Target, the coiled-coil protein SlyX from Paenibacillus: MSFEDQVAMILRQANRSAISTEALIQKIDTTLNHLIERLIQTGTQATVDRREETSPHTWEVTVGDFSFVLFSSDILEAAEDNEDYIEAVVEELFIQELEHAVSGE

Starting design, a 68-residue minibinder: PSEEERIIREYFGFEDQPMSPKLAKRLMILYLRLEIAEEGLEEDSEEYQAKMARIKELKAEIKELEAQ

The site is largely helical and strongly acidic. Target residues E80, D84, E91, E92 and E99 lie among the less polar A78, Y85, A88, V89 and I95. The binder meets them with a loop (F14 to S20), one face of helix 2, and K59 on helix 3. All structures and binding effects here are computed, not measured in a laboratory.

## Mutant 1: Q17M, R33Y

Binder Q17 hydrogen-bonds to target D84, while R33 forms salt bridges with target E92 and E99. The mutant is predicted to underperform the starting design by far. No reliable bound arrangement emerges, perhaps because tyrosine cannot replace arginine's charge.

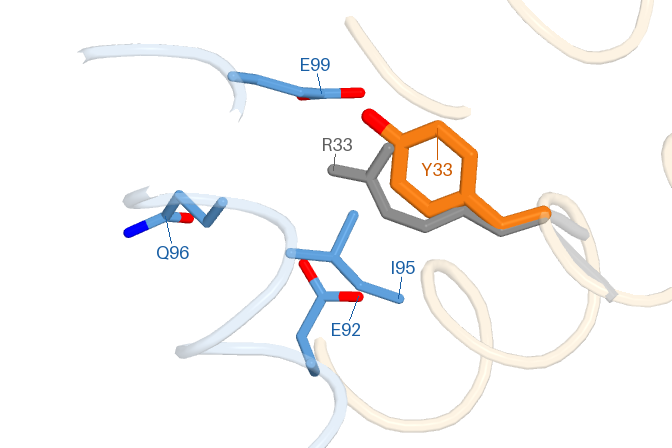
R33Y laid onto the earlier pose near target E92 and E99, with the old side chain gray, the new one orange and target residues blue. These views use one predicted model apiece and draw its polar contacts as dashes; the text goes by what most predictions agree on, which may be fewer bonds.

## Mutant 2: L23I, R33L

On helix 2, L23 rests against target E80 and Y85, and R33 touches target I95 alongside its salt bridges. The predicted binding call is a large loss. The binder's placement is uncertain, and removing the charge at 33 is again a plausible cause.

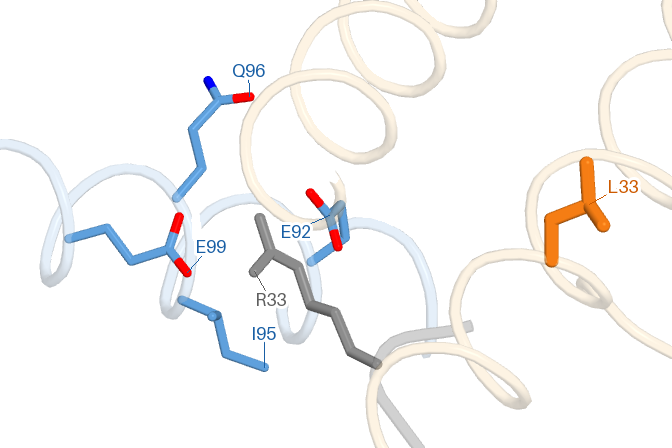
R33L laid onto the earlier pose near target E92, I95 and E99.

## Mutant 3: R26K, K59G

Binder R26 lies against target A78, and K59 pairs with target E99. These changes render the modelled binder far less sticky. It finds no clear seat: lysine may fit less well than arginine, and flexible glycine may weaken helix 3.

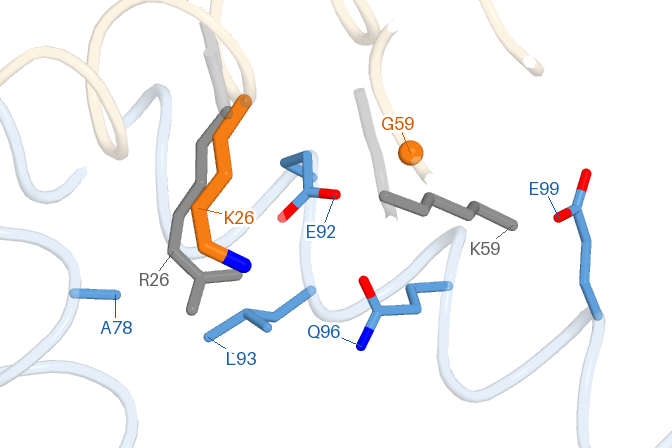
R26K and K59G with target A78, E92 and E99.

## Mutant 4: F14Y, R26Y

Loop residue F14 contacts target D84 and Y85, while R26 meets target A78. Predicted affinity worsens sharply. Without a trustworthy complex, contacts cannot show which tyrosine is responsible.

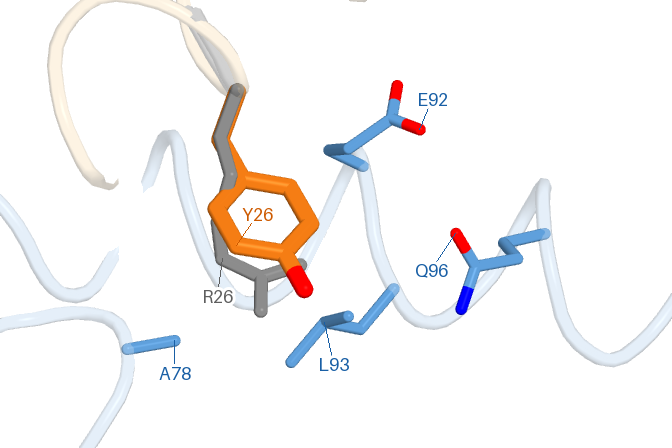
R26Y laid onto the earlier pose near target A78 and E92.

## Mutant 5: S20N, I29N, L30Y

Binder S20 hydrogen-bonds to target E80, I29 touches target E92, and L30 covers target A88, E91 and E92. Computed binding worsens greatly. The pose is unresolved, but tyrosine may be too bulky at 30, and asparagine generally suits helices poorly.

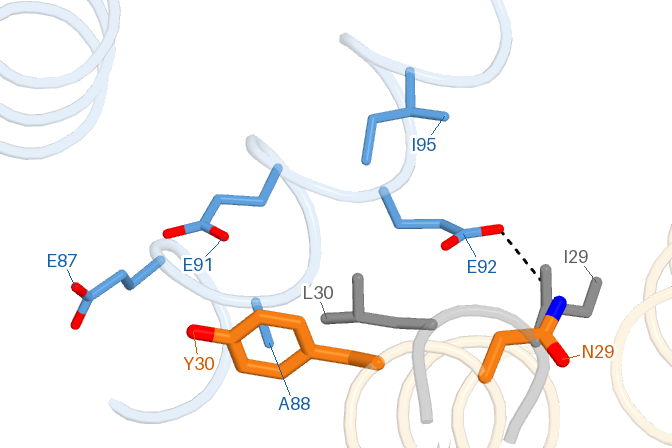
L30Y and I29N with target A88, E91 and E92.

## Mutant 6: Q17M, M28F, K59Q

Binder Q17 hydrogen-bonds to target D84, M28 on helix 2 has no lasting target contact, and K59 pairs with target E99. The changes leave the predicted hold tighter, and all three carry forward as the best design so far.

M17 now lies against both D84 and Y85 of the target, F28 stays out of contact, and Q59 only grazes target Q96 and E99. Methionine against the aromatic ring may outweigh the lost polar bonds, though no change is tested alone. Since mutant 1 also has Q17M, R33Y looks the likelier cause of that loss.

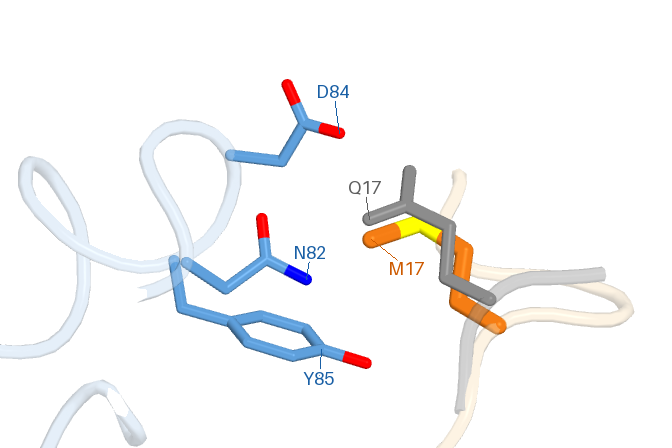
Q17M with target N82, D84 and Y85.

## Mutant 7: S20G, R26I, L30K

Binder S20 bonds to target E80, R26 now touches target A78 and E92, and L30 meets target A88 and E91. This set is predicted to underperform the best design so far. G20 bonds to target E80 through its backbone and K30 gains a salt bridge to target E91, but I26 loses target A78. The new ion pair apparently cannot repay what the set gives up.

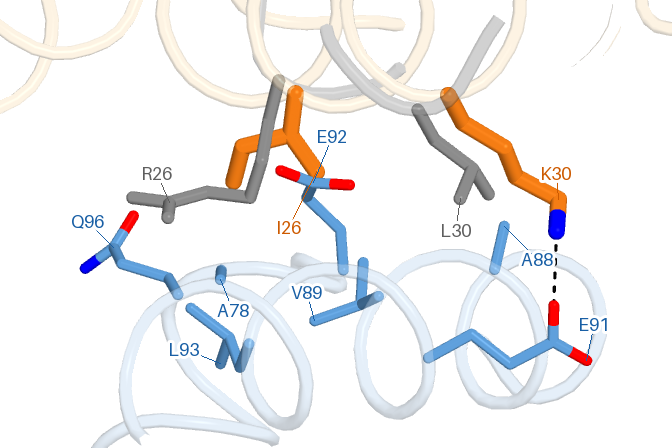
L30K and R26I with target A78, A88, E91 and E92.

## Mutant 8: M17F, R26H, L30H

Binder M17 sits on target D84 and Y85, R26 on target A78 and E92, and L30 on target A88 and E91. The computed result is a large loss of binding. No dependable pose appears, and rigid rings may fit poorly where more flexible chains lay.

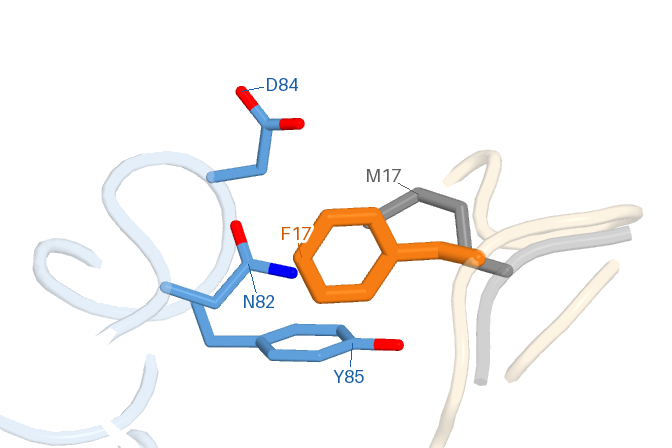
M17F laid onto the earlier pose near target D84 and Y85.

## Mutant 9: P18E, A24I

Binder P18 makes a backbone hydrogen bond to target Y85, while A24 on helix 2 has no regular target partner. The pair makes the binder much less sticky in the prediction. Its position is undefined; glutamate may loosen the loop and be repelled by the acidic site.

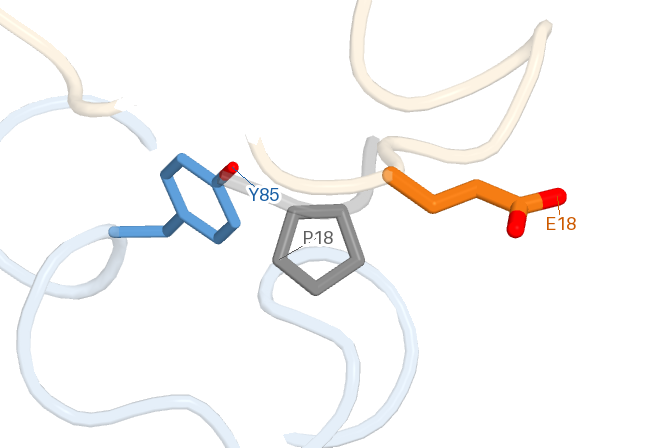
P18E laid onto the earlier pose near target Y85.

## Mutant 10: M17H, P18D, L23Y

Binder M17, P18 and L23 all contact target Y85. Expected affinity falls steeply. No convincing complex forms, possibly because more polar side chains disrupt the enclosure around that ring.

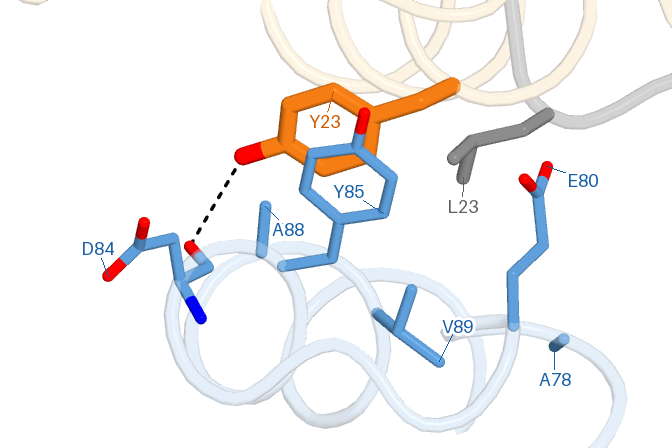
L23Y with target E80, Y85 and V89.

## Mutant 11: I29V, L30R, Q59K

Binder I29 touches target E92, L30 covers target A88 and E91, and Q59 brushes target Q96 and E99. Modelled binding becomes much worse.

V29 keeps its contact, R30 forms a salt bridge with target E91, and K59 regains the one with target E99. However, position 30 leaves target A88, and binder R26 no longer rests on target E92. This suggests that added charge pairs do not replace close packing.

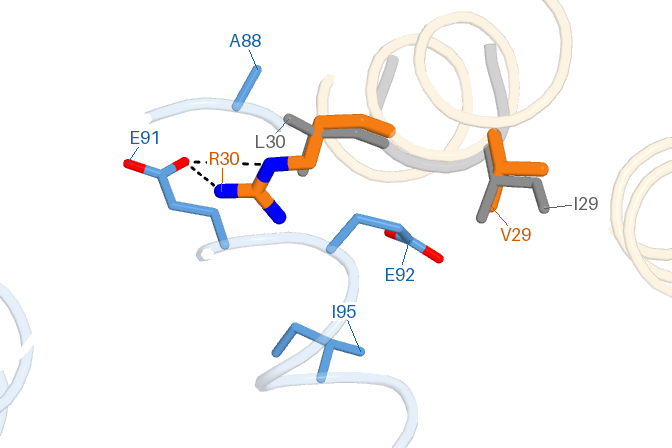
L30R and I29V with target A88, E91 and E92.

## Mutant 12: F14W, L23F, I29R

Binder F14 and L23 both lean on target Y85, and I29 on target E92. The predicted hold is far looser than that of the best design so far. The docking is unreliable, but all three replacements are larger, so crowding is plausible.

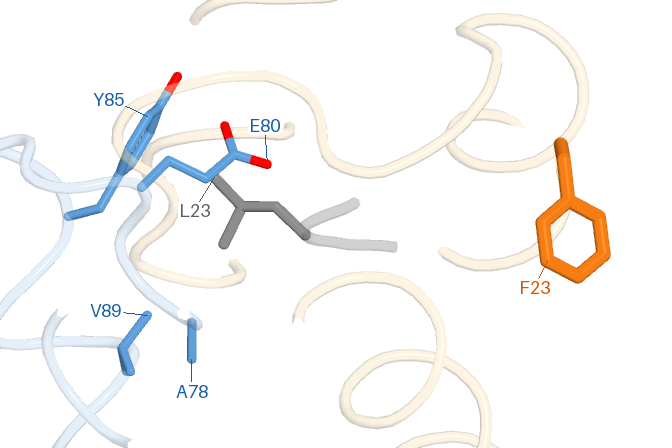
L23F laid onto the earlier pose near target E80 and Y85.

## Mutant 13: M17I, M19Y

Both loop methionines contact target Y85, and M17 also reaches target D84. The mutant is predicted to trail the best design so far. Y19 keeps its contact and R26 gains a salt bridge to target E92, but I17 only skims target Y85. Shorter, branched isoleucine probably lacks methionine's reach.

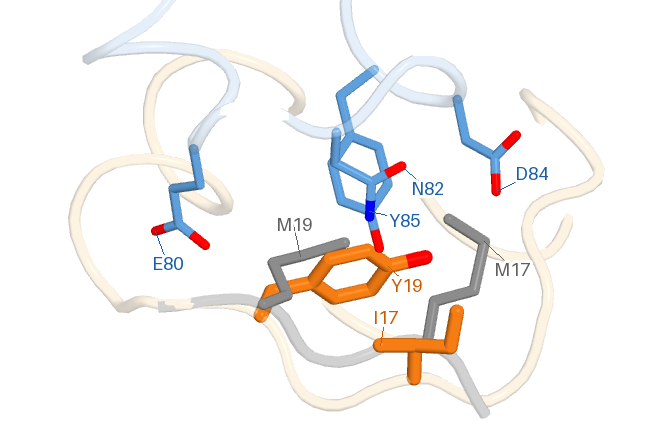
M17I and M19Y with target D84 and Y85.

## Mutant 14: P18Y, M19W, I29A

Binder P18 and M19 engage target Y85, and I29 meets target E92. The predicted call is a heavy loss of binding. No settled pose results; large rings may distort the loop while alanine removes packing from helix 2.

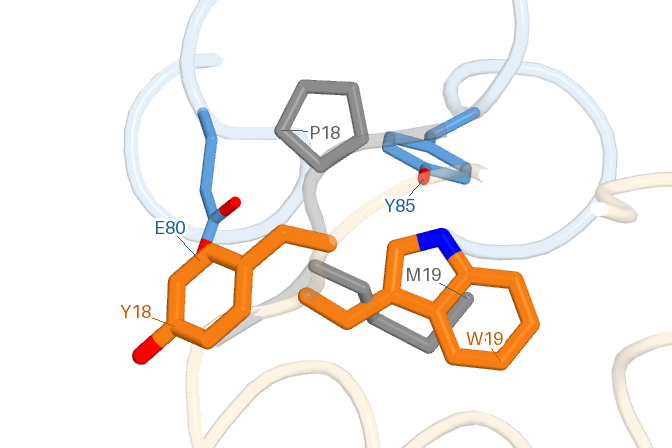
P18Y and M19W laid onto the earlier pose near target E80 and Y85.

## Mutant 15: R26M, I29K, R33I

Binder R26, I29 and R33 converge on target E92, and R33 also pairs with target E99. The modelled binder becomes far less sticky. It cannot be placed reliably, and one lysine probably cannot stand in for both arginines.

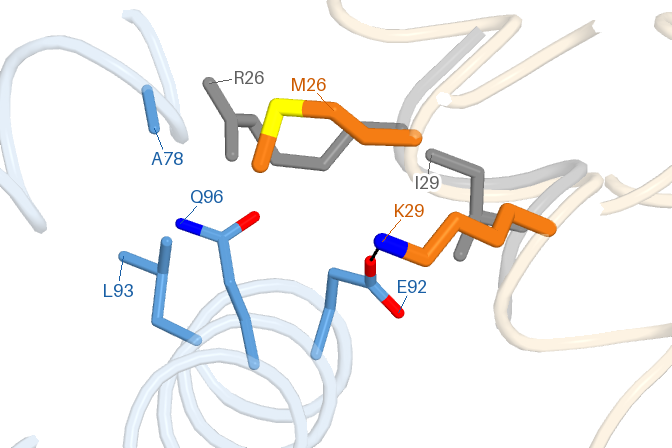
R26M and I29K with target A78, E92 and Q96.

## Mutant 16: L34R, E66K

L34 on helix 2 only brushes target E91, and E66 on helix 3 makes no consistent target contact. Predicted affinity improves, and both changes join the best design so far.

R34 forms a salt bridge with target E91. Binder R26 gains packing against target V89 and a salt bridge with target E92, while binder L27 eases away from target Y85. Unlike mutants 7 and 11, this one pairs with E91 while keeping binder L30, which may explain the gain. K66 remains out of contact but could help by making the binder's net charge more positive.

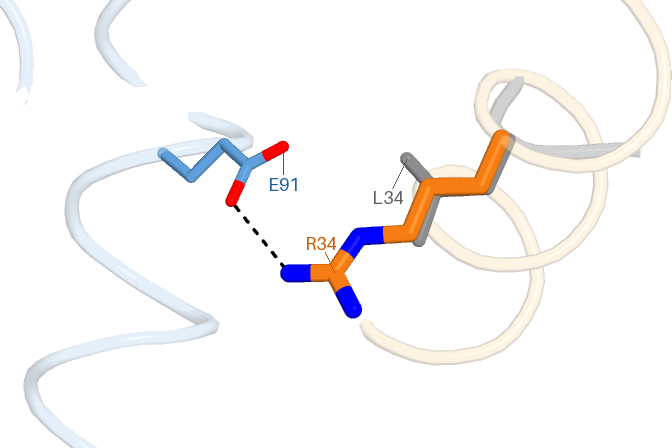
L34R with target E91.

## Mutant 17: R26N, L27W, R33H

Binder R26 contacts target A78, V89 and E92, L27 grazes target Y85 and A88, and R33 bridges target E92 and E99. Computed binding weakens greatly. No credible pose remains, probably reflecting the lost positive charges, though tryptophan's bulk may contribute.

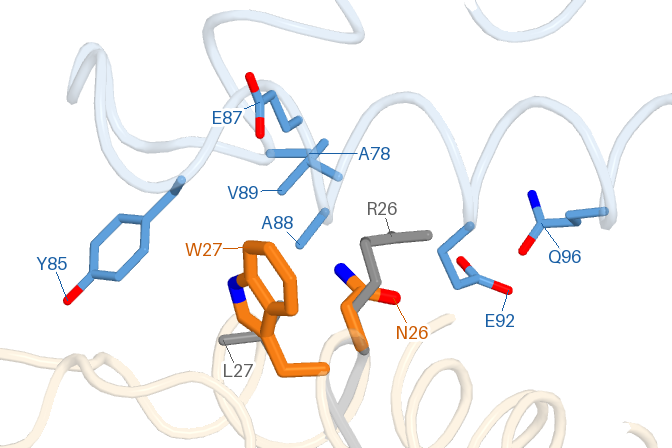
R26N and L27W laid onto the earlier pose near target Y85, V89 and E92.

## Mutant 18: F28M, R34L, K51A

Binder R34 pairs with target E91, while F28 on helix 2 and K51 on helix 3 lack lasting target contacts. The predicted hold ends up far looser. L34 hardly reaches target E91, binder L27 returns to target Y85, and M28 and A51 stay out of contact. The lost salt bridge is the likeliest cause, although the other changes could affect the binder's fold.

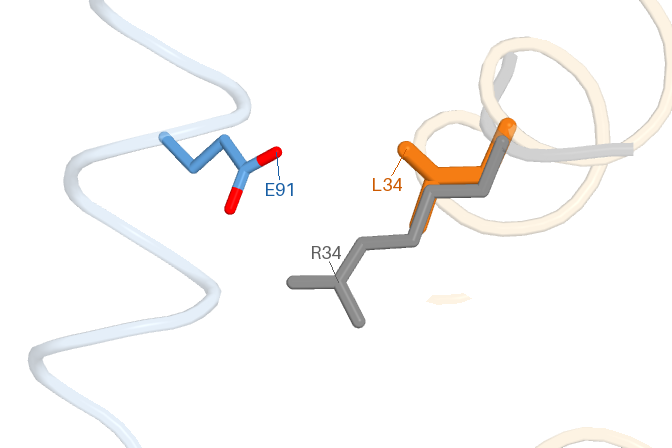
R34L with target E91.

## The resulting design

The best design overall is mutant 16, which carries Q17M, M28F, L34R, K59Q and E66K. It is predicted to bind far better than the start, with a confidently modelled interface.

Its sequence: PSEEERIIREYFGFEDMPMSPKLAKRLFILYLRREIAEEGLEEDSEEYQAKMARIKELQAEIKELKAQ

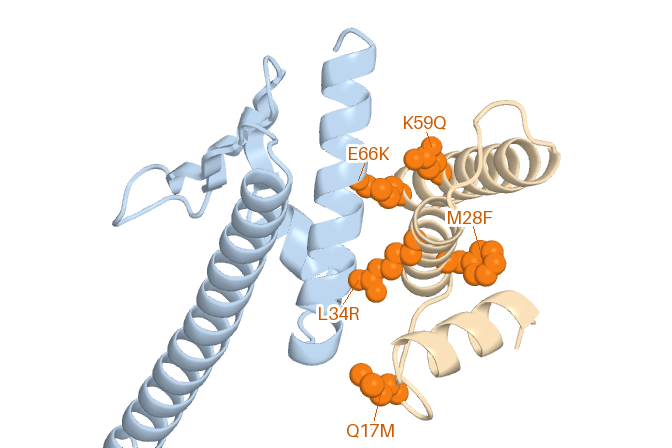
The whole final complex, with the target pale blue, the binder pale orange and side chains that differ from the start as orange spheres.

## What this target wants

The predictions favor a snug, mostly nonpolar enclosure for target Y85, built from binder F14, M17, M19 and L23. Binder P18 adds a backbone hydrogen bond to that tyrosine, and S20 bonds to target E80. Nearby, binder F12 and L30 cover target A88, and I29 rests on target E92.

They also favor long, positive side chains along helix 2: R26 for target E92, R33 for target E92 and E99, and R34 for target E91. A salt bridge from binder position 59 appears dispensable.

They disfavor mutants that replace those arginines, put larger rings or acidic residues around target Y85, or trade binder L30 for a charged or aromatic side chain. Because every mutant combines several changes, these preferences at single positions remain inferences.